# Fitting an antibody to a staphylococcal DUF2187 protein

The antibody Fv covers a patch of strands and loops, with a nearby helical tryptophan, on a DUF2187 domain-containing protein from Staphylococcus. This surface mixes aromatic and other hydrophobic side chains with polar groups available for hydrogen bonds.

Target: MKIRDLNIDDYVIVYDIGKGENSEGMTVVGRVIDLIFNDENTNFAEINSMGNLYTITDNNYFDLWSNYIESKT

Starting antibody: VH: EVQLVQSGAEVKKPGASVKVSCKASGYTFDDYDIHWVRQAPGQGLEWIGGISTEVGFPFYRRKFQGRVTMTADTSTSTVYMELSSLRSEDTAVYYCARLHGYSTARFEYWGQGTLVTVSS VL: DVQVTQSPSSLSASVGDRVTITCRSSQSPSYSNVRYGVSWYLHKPGKAPQLLIYETSNRASGVPDRFSGSGSGTDFTLTISSLQPEDFATYYCQQNHNNGYTFGQGTKVEIK

Folding the sequences together gives this model.
């Protein structure tokens, strides 16, 4: 899944929020509230999860919530 | 007018579970998440977790993972928090809270609180 | 885990005094996906907490202008420019972070 595939108001599951040297990261489910598409630079999405705003890029591991739910049925 | 109305006080024994309800009114329930915050006697506020009301996905503080379950019932505009394996240190006033706006982490609307007492 | 420390833990002041409360976070803003900021709450016994300040410096609706917030990085301040009798309460700062929300331990403001 790429940032360019997202639309405003999509729900996403993101598996690697806060991942780094001392953290495996955490799973966050939230709504896409902003998208920034760049021709030569990194694409960004802003996700609202429970009132926290998270910025994600194509370097994050994420999928549409609908795909996640479909995979569990 | 936004209102969050909680279930009444509970007295429990150690090892039991408690389920507290929070009924929302005055807004579109699915548009805003519900959080839970507690205050033990003589202690500060402690965030427990929250639930996305639109998708039913909970997010718990790590300390409570494995003991807390949050659920949402859209048909009654009600959120539930169940805390299991109760200990005396779980004695507290439990609040549900809603954020002010869509994208900013600030708890503007609070329930009246529910006293949970854990005693042998 | 994020630690949030308020100072002082308690204070006594007179009506009309200027009161300053500080809030310090252990979280580095450079390594967070979450926007960094602080909210301040007033809490009186038997009542639900009341939001005073959000996003470091914005007053919530209906909050008197004697309340102000400032700060950046890991250090934040709530100021009450002229303490009133109704301001006797415990004050909490709250930070949002990747692992959710953390409240400071509280600052009890007592009227002399």

Numbering is sequential along each chain. All structures and binding effects here are computed and would need checking by experiment. Each variant is built on and compared with the baseline, the best design so far.

## 1. What does heavy-chain F57->W + light-chain Y31->H do?

The variant is predicted to bind about as well as the baseline, which stays. Heavy-chain W57 rests against target V29 and W65 as the phenylalanine does, so the larger ring finds no new partner. Light-chain position 31 makes no lasting contact either way.

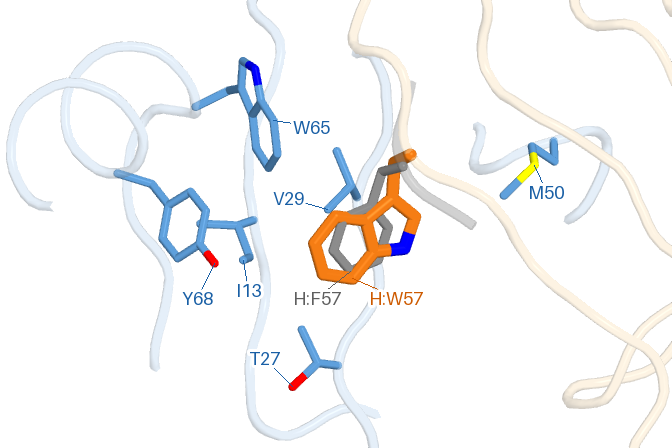
Heavy-chain F57->W near target V29 and W65, with the old side chain gray, the new one orange and target residues blue. Each close-up shows one of several predicted models, with close polar atoms joined by dashes; some don't hold up in repeat predictions, and the text doesn't count them.

## 2. How does heavy-chain H35->I + F59->I fare?

Predicted binding is essentially unchanged, and neither swap is kept. Heavy-chain position 35 loses its packing and hydrogen bond with target M50, while position 59 keeps M50 but loses M26. New packing elsewhere, including heavy-chain L99 against target M50, may compensate.

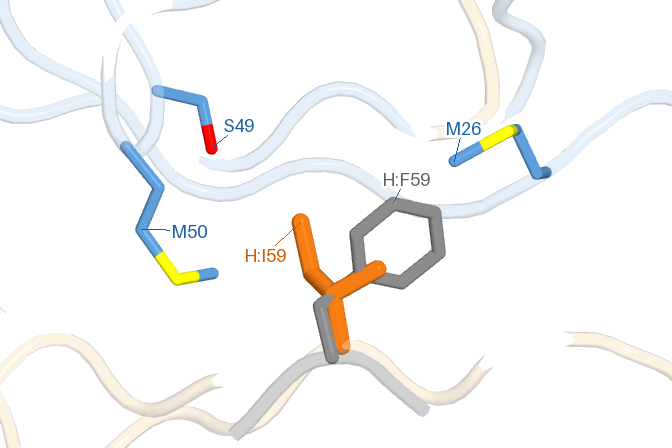
Heavy-chain F59->I beside target M26 and M50.

## 3. What comes of heavy-chain S52->N + light-chain N96->Y + Y101->F?

This combination is predicted to bind worse and is dropped. In the baseline, light-chain N96 and Y101 hydrogen-bond to target N52, and Y101 also bonds to the backbone of target M50. Removing their amide and hydroxyl could be costly, but the variant has no reliable structure to check.

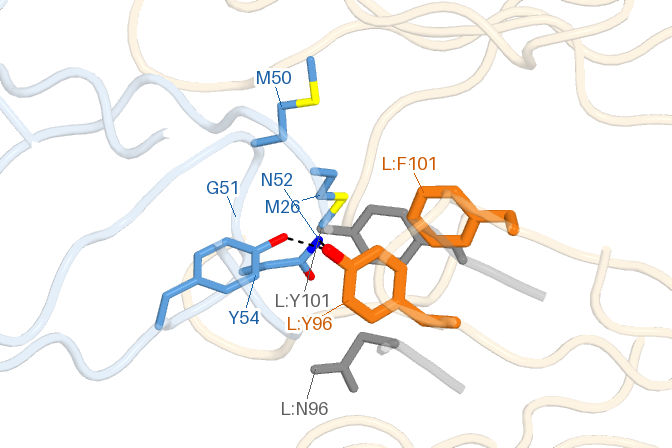
Light-chain N96->Y + Y101->F around target M50, G51 and N52.

## 4. What about heavy-chain G50->I + V55->A + F59->K?

It is predicted to bind far worse, so the baseline stands. There, heavy-chain V55 meets target Y11 and W65, and heavy-chain F59 meets target M26 and M50. The variant's placement is uncertain, but shrinking one hydrophobic side chain, charging another and adding bulk at the glycine could each hurt.

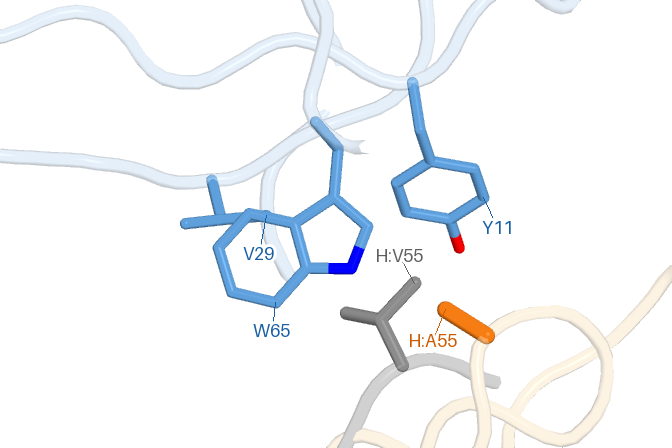
Heavy-chain V55->A near target Y11, V29 and W65.

## 5. What follows from heavy-chain G50->I + P58->F?

The pair is predicted to bind worse and is discarded. Both original residues only graze target M50. Larger replacements may crowd this region or reshape the antibody loop, though no dependable model shows how.

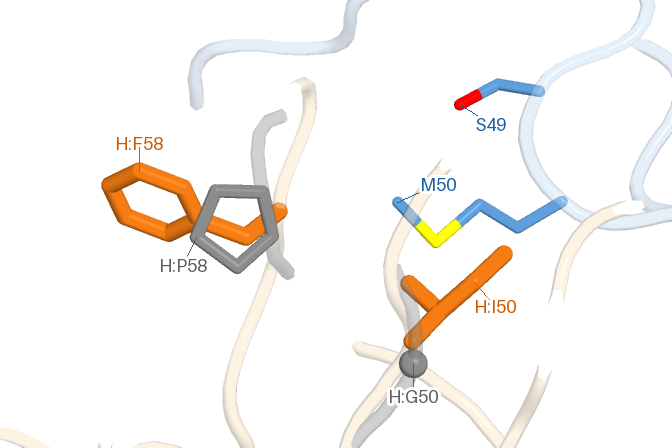
Heavy-chain G50->I + P58->F overlaid on the baseline pose, near target S49 and M50.

## 6. What does heavy-chain F57->W + P58->T + light-chain Y31->H do?

This variant is predicted to bind better and becomes the baseline. Heavy-chain W57 now reaches target V28 and M50 as well as V29 and W65. Heavy-chain T58 only skims M50, and light-chain H31 has no stable contact.

The only difference from variant 1 is P58->T. Replacing the rigid proline may let the loop seat the neighboring tryptophan more fully.

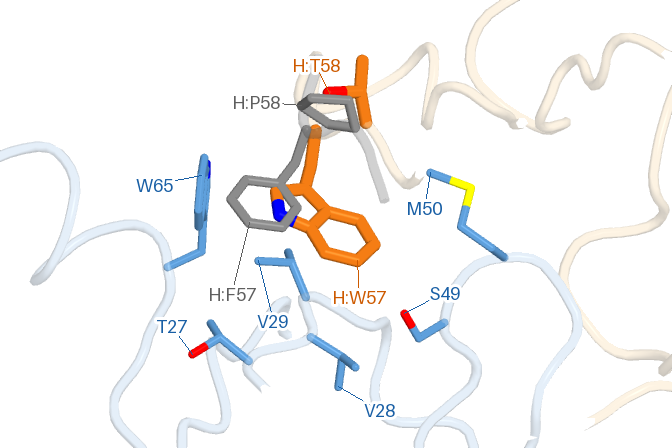
Heavy-chain F57->W + P58->T with target V28, V29, M50 and W65.

## 7. How does heavy-chain V55->I + W57->Q compare?

Far worse binding is predicted, and the baseline holds. Glutamine replaces the broad ring covering target V28, V29, M50 and W65 with a smaller, polar group. That is a plausible cause, but the swaps come together and the new contacts are uncertain.

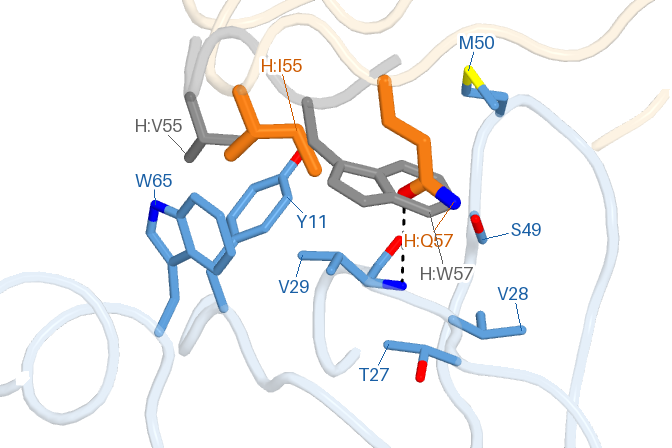
Heavy-chain V55->I + W57->Q near target Y11, V29, M50 and W65.

## 8. What happens with heavy-chain G101->T + light-chain N98->F?

Predicted binding stays about level, so neither swap carries forward. Heavy-chain position 101 keeps its hydrogen bond to target N48, made through the antibody backbone. Light-chain F98 retains target M26, adds packing against I17 and G18, and bonds through its backbone to Y54. These added contacts do not explain the flat result.

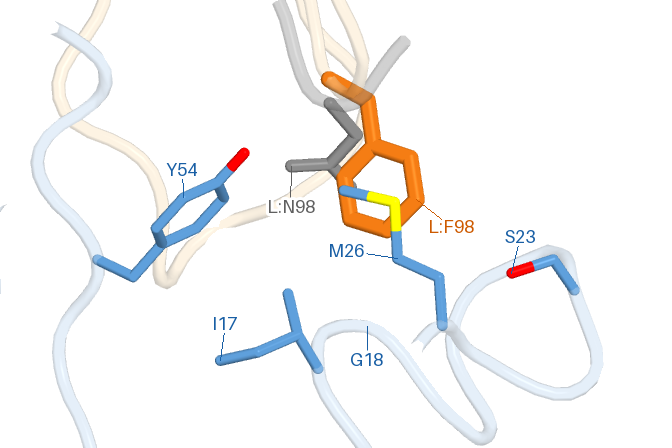
Light-chain N98->F among target I17, G18, M26 and Y54.

## 9. What about heavy-chain T104->P + light-chain N33->H?

The variant is predicted to bind worse and is set aside. Heavy-chain P104 still touches target L53 but lacks threonine's hydrogen bond to the backbone of target G51. That loss, or proline's stiffness, may outweigh the packing and backbone hydrogen bond that light-chain H33 gains with target T55.

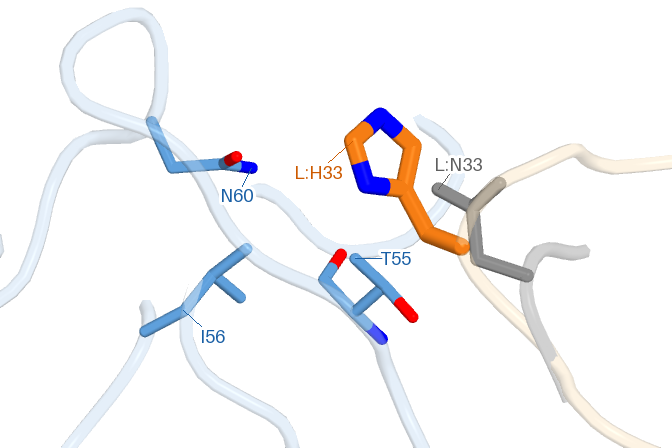
Light-chain N33->H near target T55, I56 and N60.

## 10. How does heavy-chain G50->R + light-chain Y101->W fare?

It is predicted to bind far worse and is dropped. Tryptophan lacks the tyrosine hydroxyl suited to bonding with the backbone of target M50, while arginine brings bulk and charge near that same residue. Crowding is only an inference, since the complex cannot be modelled confidently.

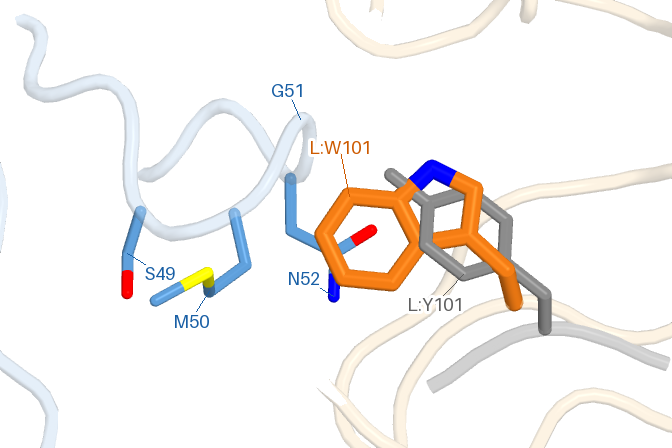
Light-chain Y101->W overlaid on the baseline pose, beside target M50, G51 and N52.

## 11. What comes of heavy-chain D33->E + light-chain N96->Q?

Binding is predicted to be far worse, leaving the baseline in place. There, heavy-chain D33 lies against target M50 and light-chain N96 hydrogen-bonds to target N52. Both swaps preserve chemistry but add a methylene, suggesting that length matters at one site or both. The new geometry is unresolved.

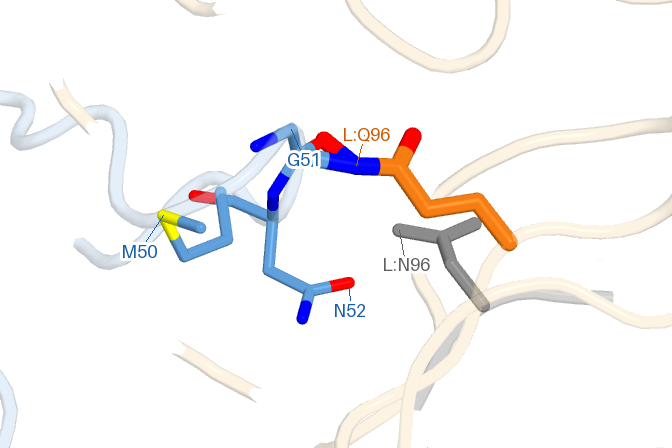
Light-chain N96->Q next to target M50, G51 and N52.

## 12. What does heavy-chain H100->D + G101->T do?

The pair is predicted to bind much like the baseline and is not adopted. Heavy-chain position 100 still only brushes target N48, and position 101 keeps its backbone hydrogen bond to it. New bonds elsewhere, to target Y11, G18 and R31, bring no clear benefit.

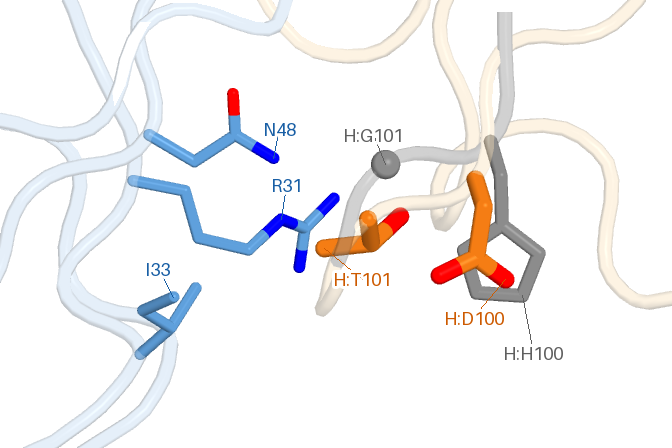
Heavy-chain H100->D + G101->T near target R31, I33 and N48.

## 13. How does heavy-chain S52->N + V55->I compare?

This variant is predicted to bind far better and becomes the baseline. Where serine hardly reaches target Y11, heavy-chain N52 packs against it and forms a hydrogen bond. Heavy-chain I55 keeps valine's partners, target Y11 and W65, perhaps filling the space more snugly.

Neither swap can take sole credit. Their presence in variants 3 and 7 suggests that those losses reflect the accompanying swaps or a different context.

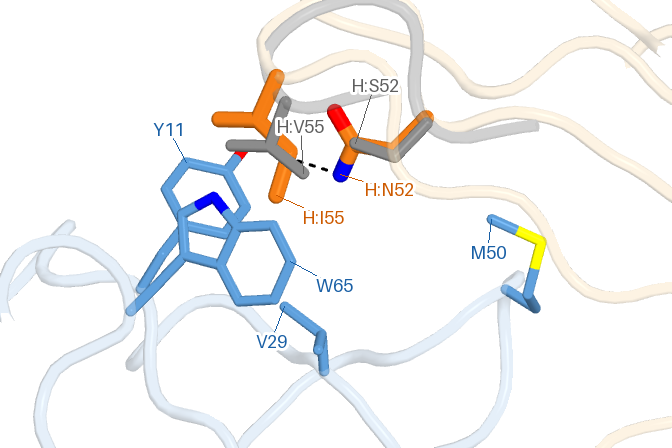
Heavy-chain S52->N + V55->I with target Y11, V29, M50 and W65.

## 14. What follows from heavy-chain T104->V + light-chain S32->T?

The result is predicted to bind far worse, and both swaps are rejected. Heavy-chain position 104 goes from grazing target G51 to packing against L53, while light-chain position 32 loses its contact with target Y54. That loss or the missing heavy-chain hydroxyl may matter, but the contacts hardly explain so large a drop.

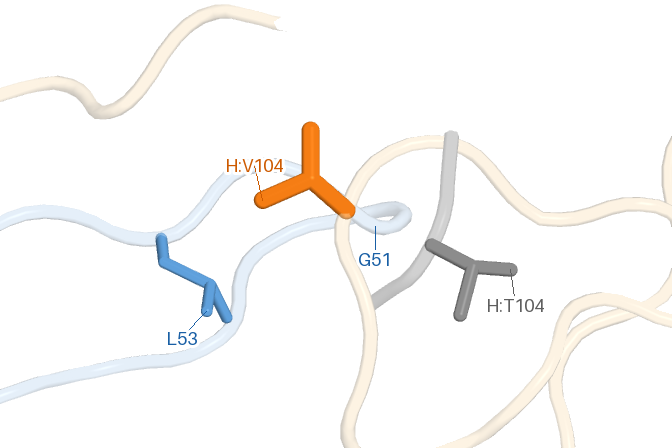
Heavy-chain T104->V beside target G51 and L53.

## 15. What happens with heavy-chain D33->L + S103->L?

Far worse binding is predicted, so the baseline remains. Heavy-chain L33 touches target M50 as aspartate does, while heavy-chain L103 loses serine's faint contact with target L53. These small differences leave the outcome unexplained, though the polar originals may help shape the antibody loops.

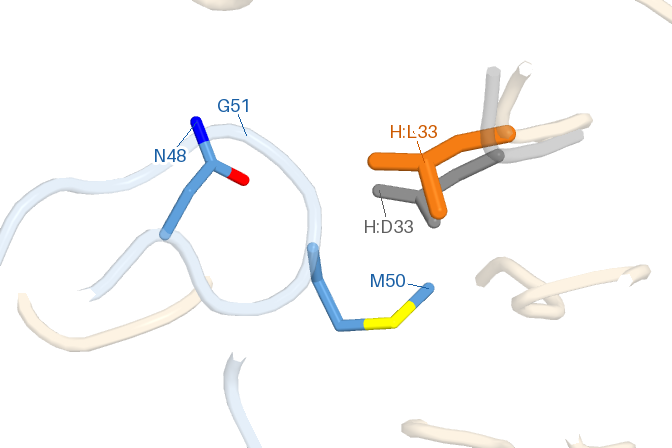
Heavy-chain D33->L near target N48, M50 and G51.

## 16. What about heavy-chain N52->M + light-chain N99->W?

This pair is predicted to bind worse and is not kept. Heavy-chain M52 touches target Y11, V29 and M50 but gives up the hydrogen bond to Y11. Light-chain W99 merely brushes target M26, losing asparagine's close packing and its bonds to target S49, N52 and Y54. The new hydrophobic contacts probably cannot repay these losses.

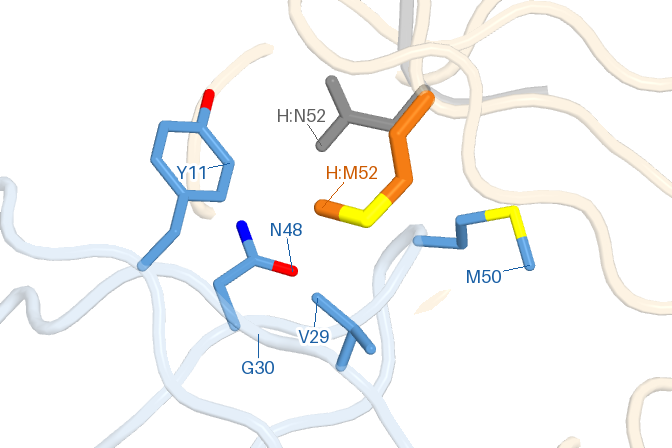
Heavy-chain N52->M among target Y11, V29 and M50.

## What this target wants from a binder

The best design is variant 13, predicted to bind far better than the start. It carries heavy-chain S52->N + V55->I + F57->W + P58->T + light-chain Y31->H.

Final antibody: VH: EVQLVQSGAEVKKPGASVKVSCKASGYTFDDYDIHWVRQAPGQGLEWIGGINTEIGWTFYRRKFQGRVTMTADTSTSTVYMELSSLRSEDTAVYYCARLHGYSTARFEYWGQGTLVTVSS VL: DVQVTQSPSSLSASVGDRVTITCRSSQSPSHSNVRYGVSWYLHKPGKAPQLLIYETSNRASGVPDRFSGSGSGTDFTLTISSLQPEDFATYYCQQNHNNGYTFGQGTKVEIK

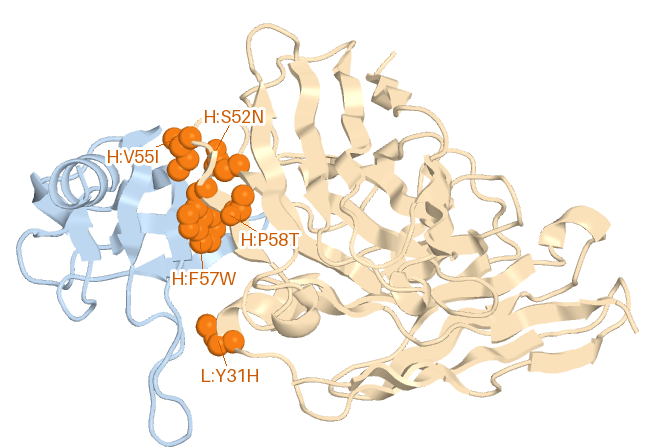
The final complex, with the target pale blue, the antibody pale orange and side chains that differ from the start as orange spheres.

On the heavy chain, the predictions favor a broad aromatic at 57 over target V28, V29, M50 and W65, with threonine rather than proline at 58. Around target Y11, they favor a hydrogen-bonding amide at 52 together with a branched hydrophobic residue at 55, alongside the retained bond from heavy-chain E54.

On the light chain, they favor keeping polar partners for the target's S49 to Y54 stretch: asparagines at 96 and 99 and tyrosines at 36 and 101. Light-chain R35 adds a salt bridge to target E46, although neither it nor Y36 is varied.

Because the swaps come in groups, the cautions are tentative. The predictions lean against bulk at heavy-chain 50, replacing heavy-chain D33 or T104, removing the ring at heavy-chain 57, and trading the light chain's hydrogen bonds for hydrophobic bulk.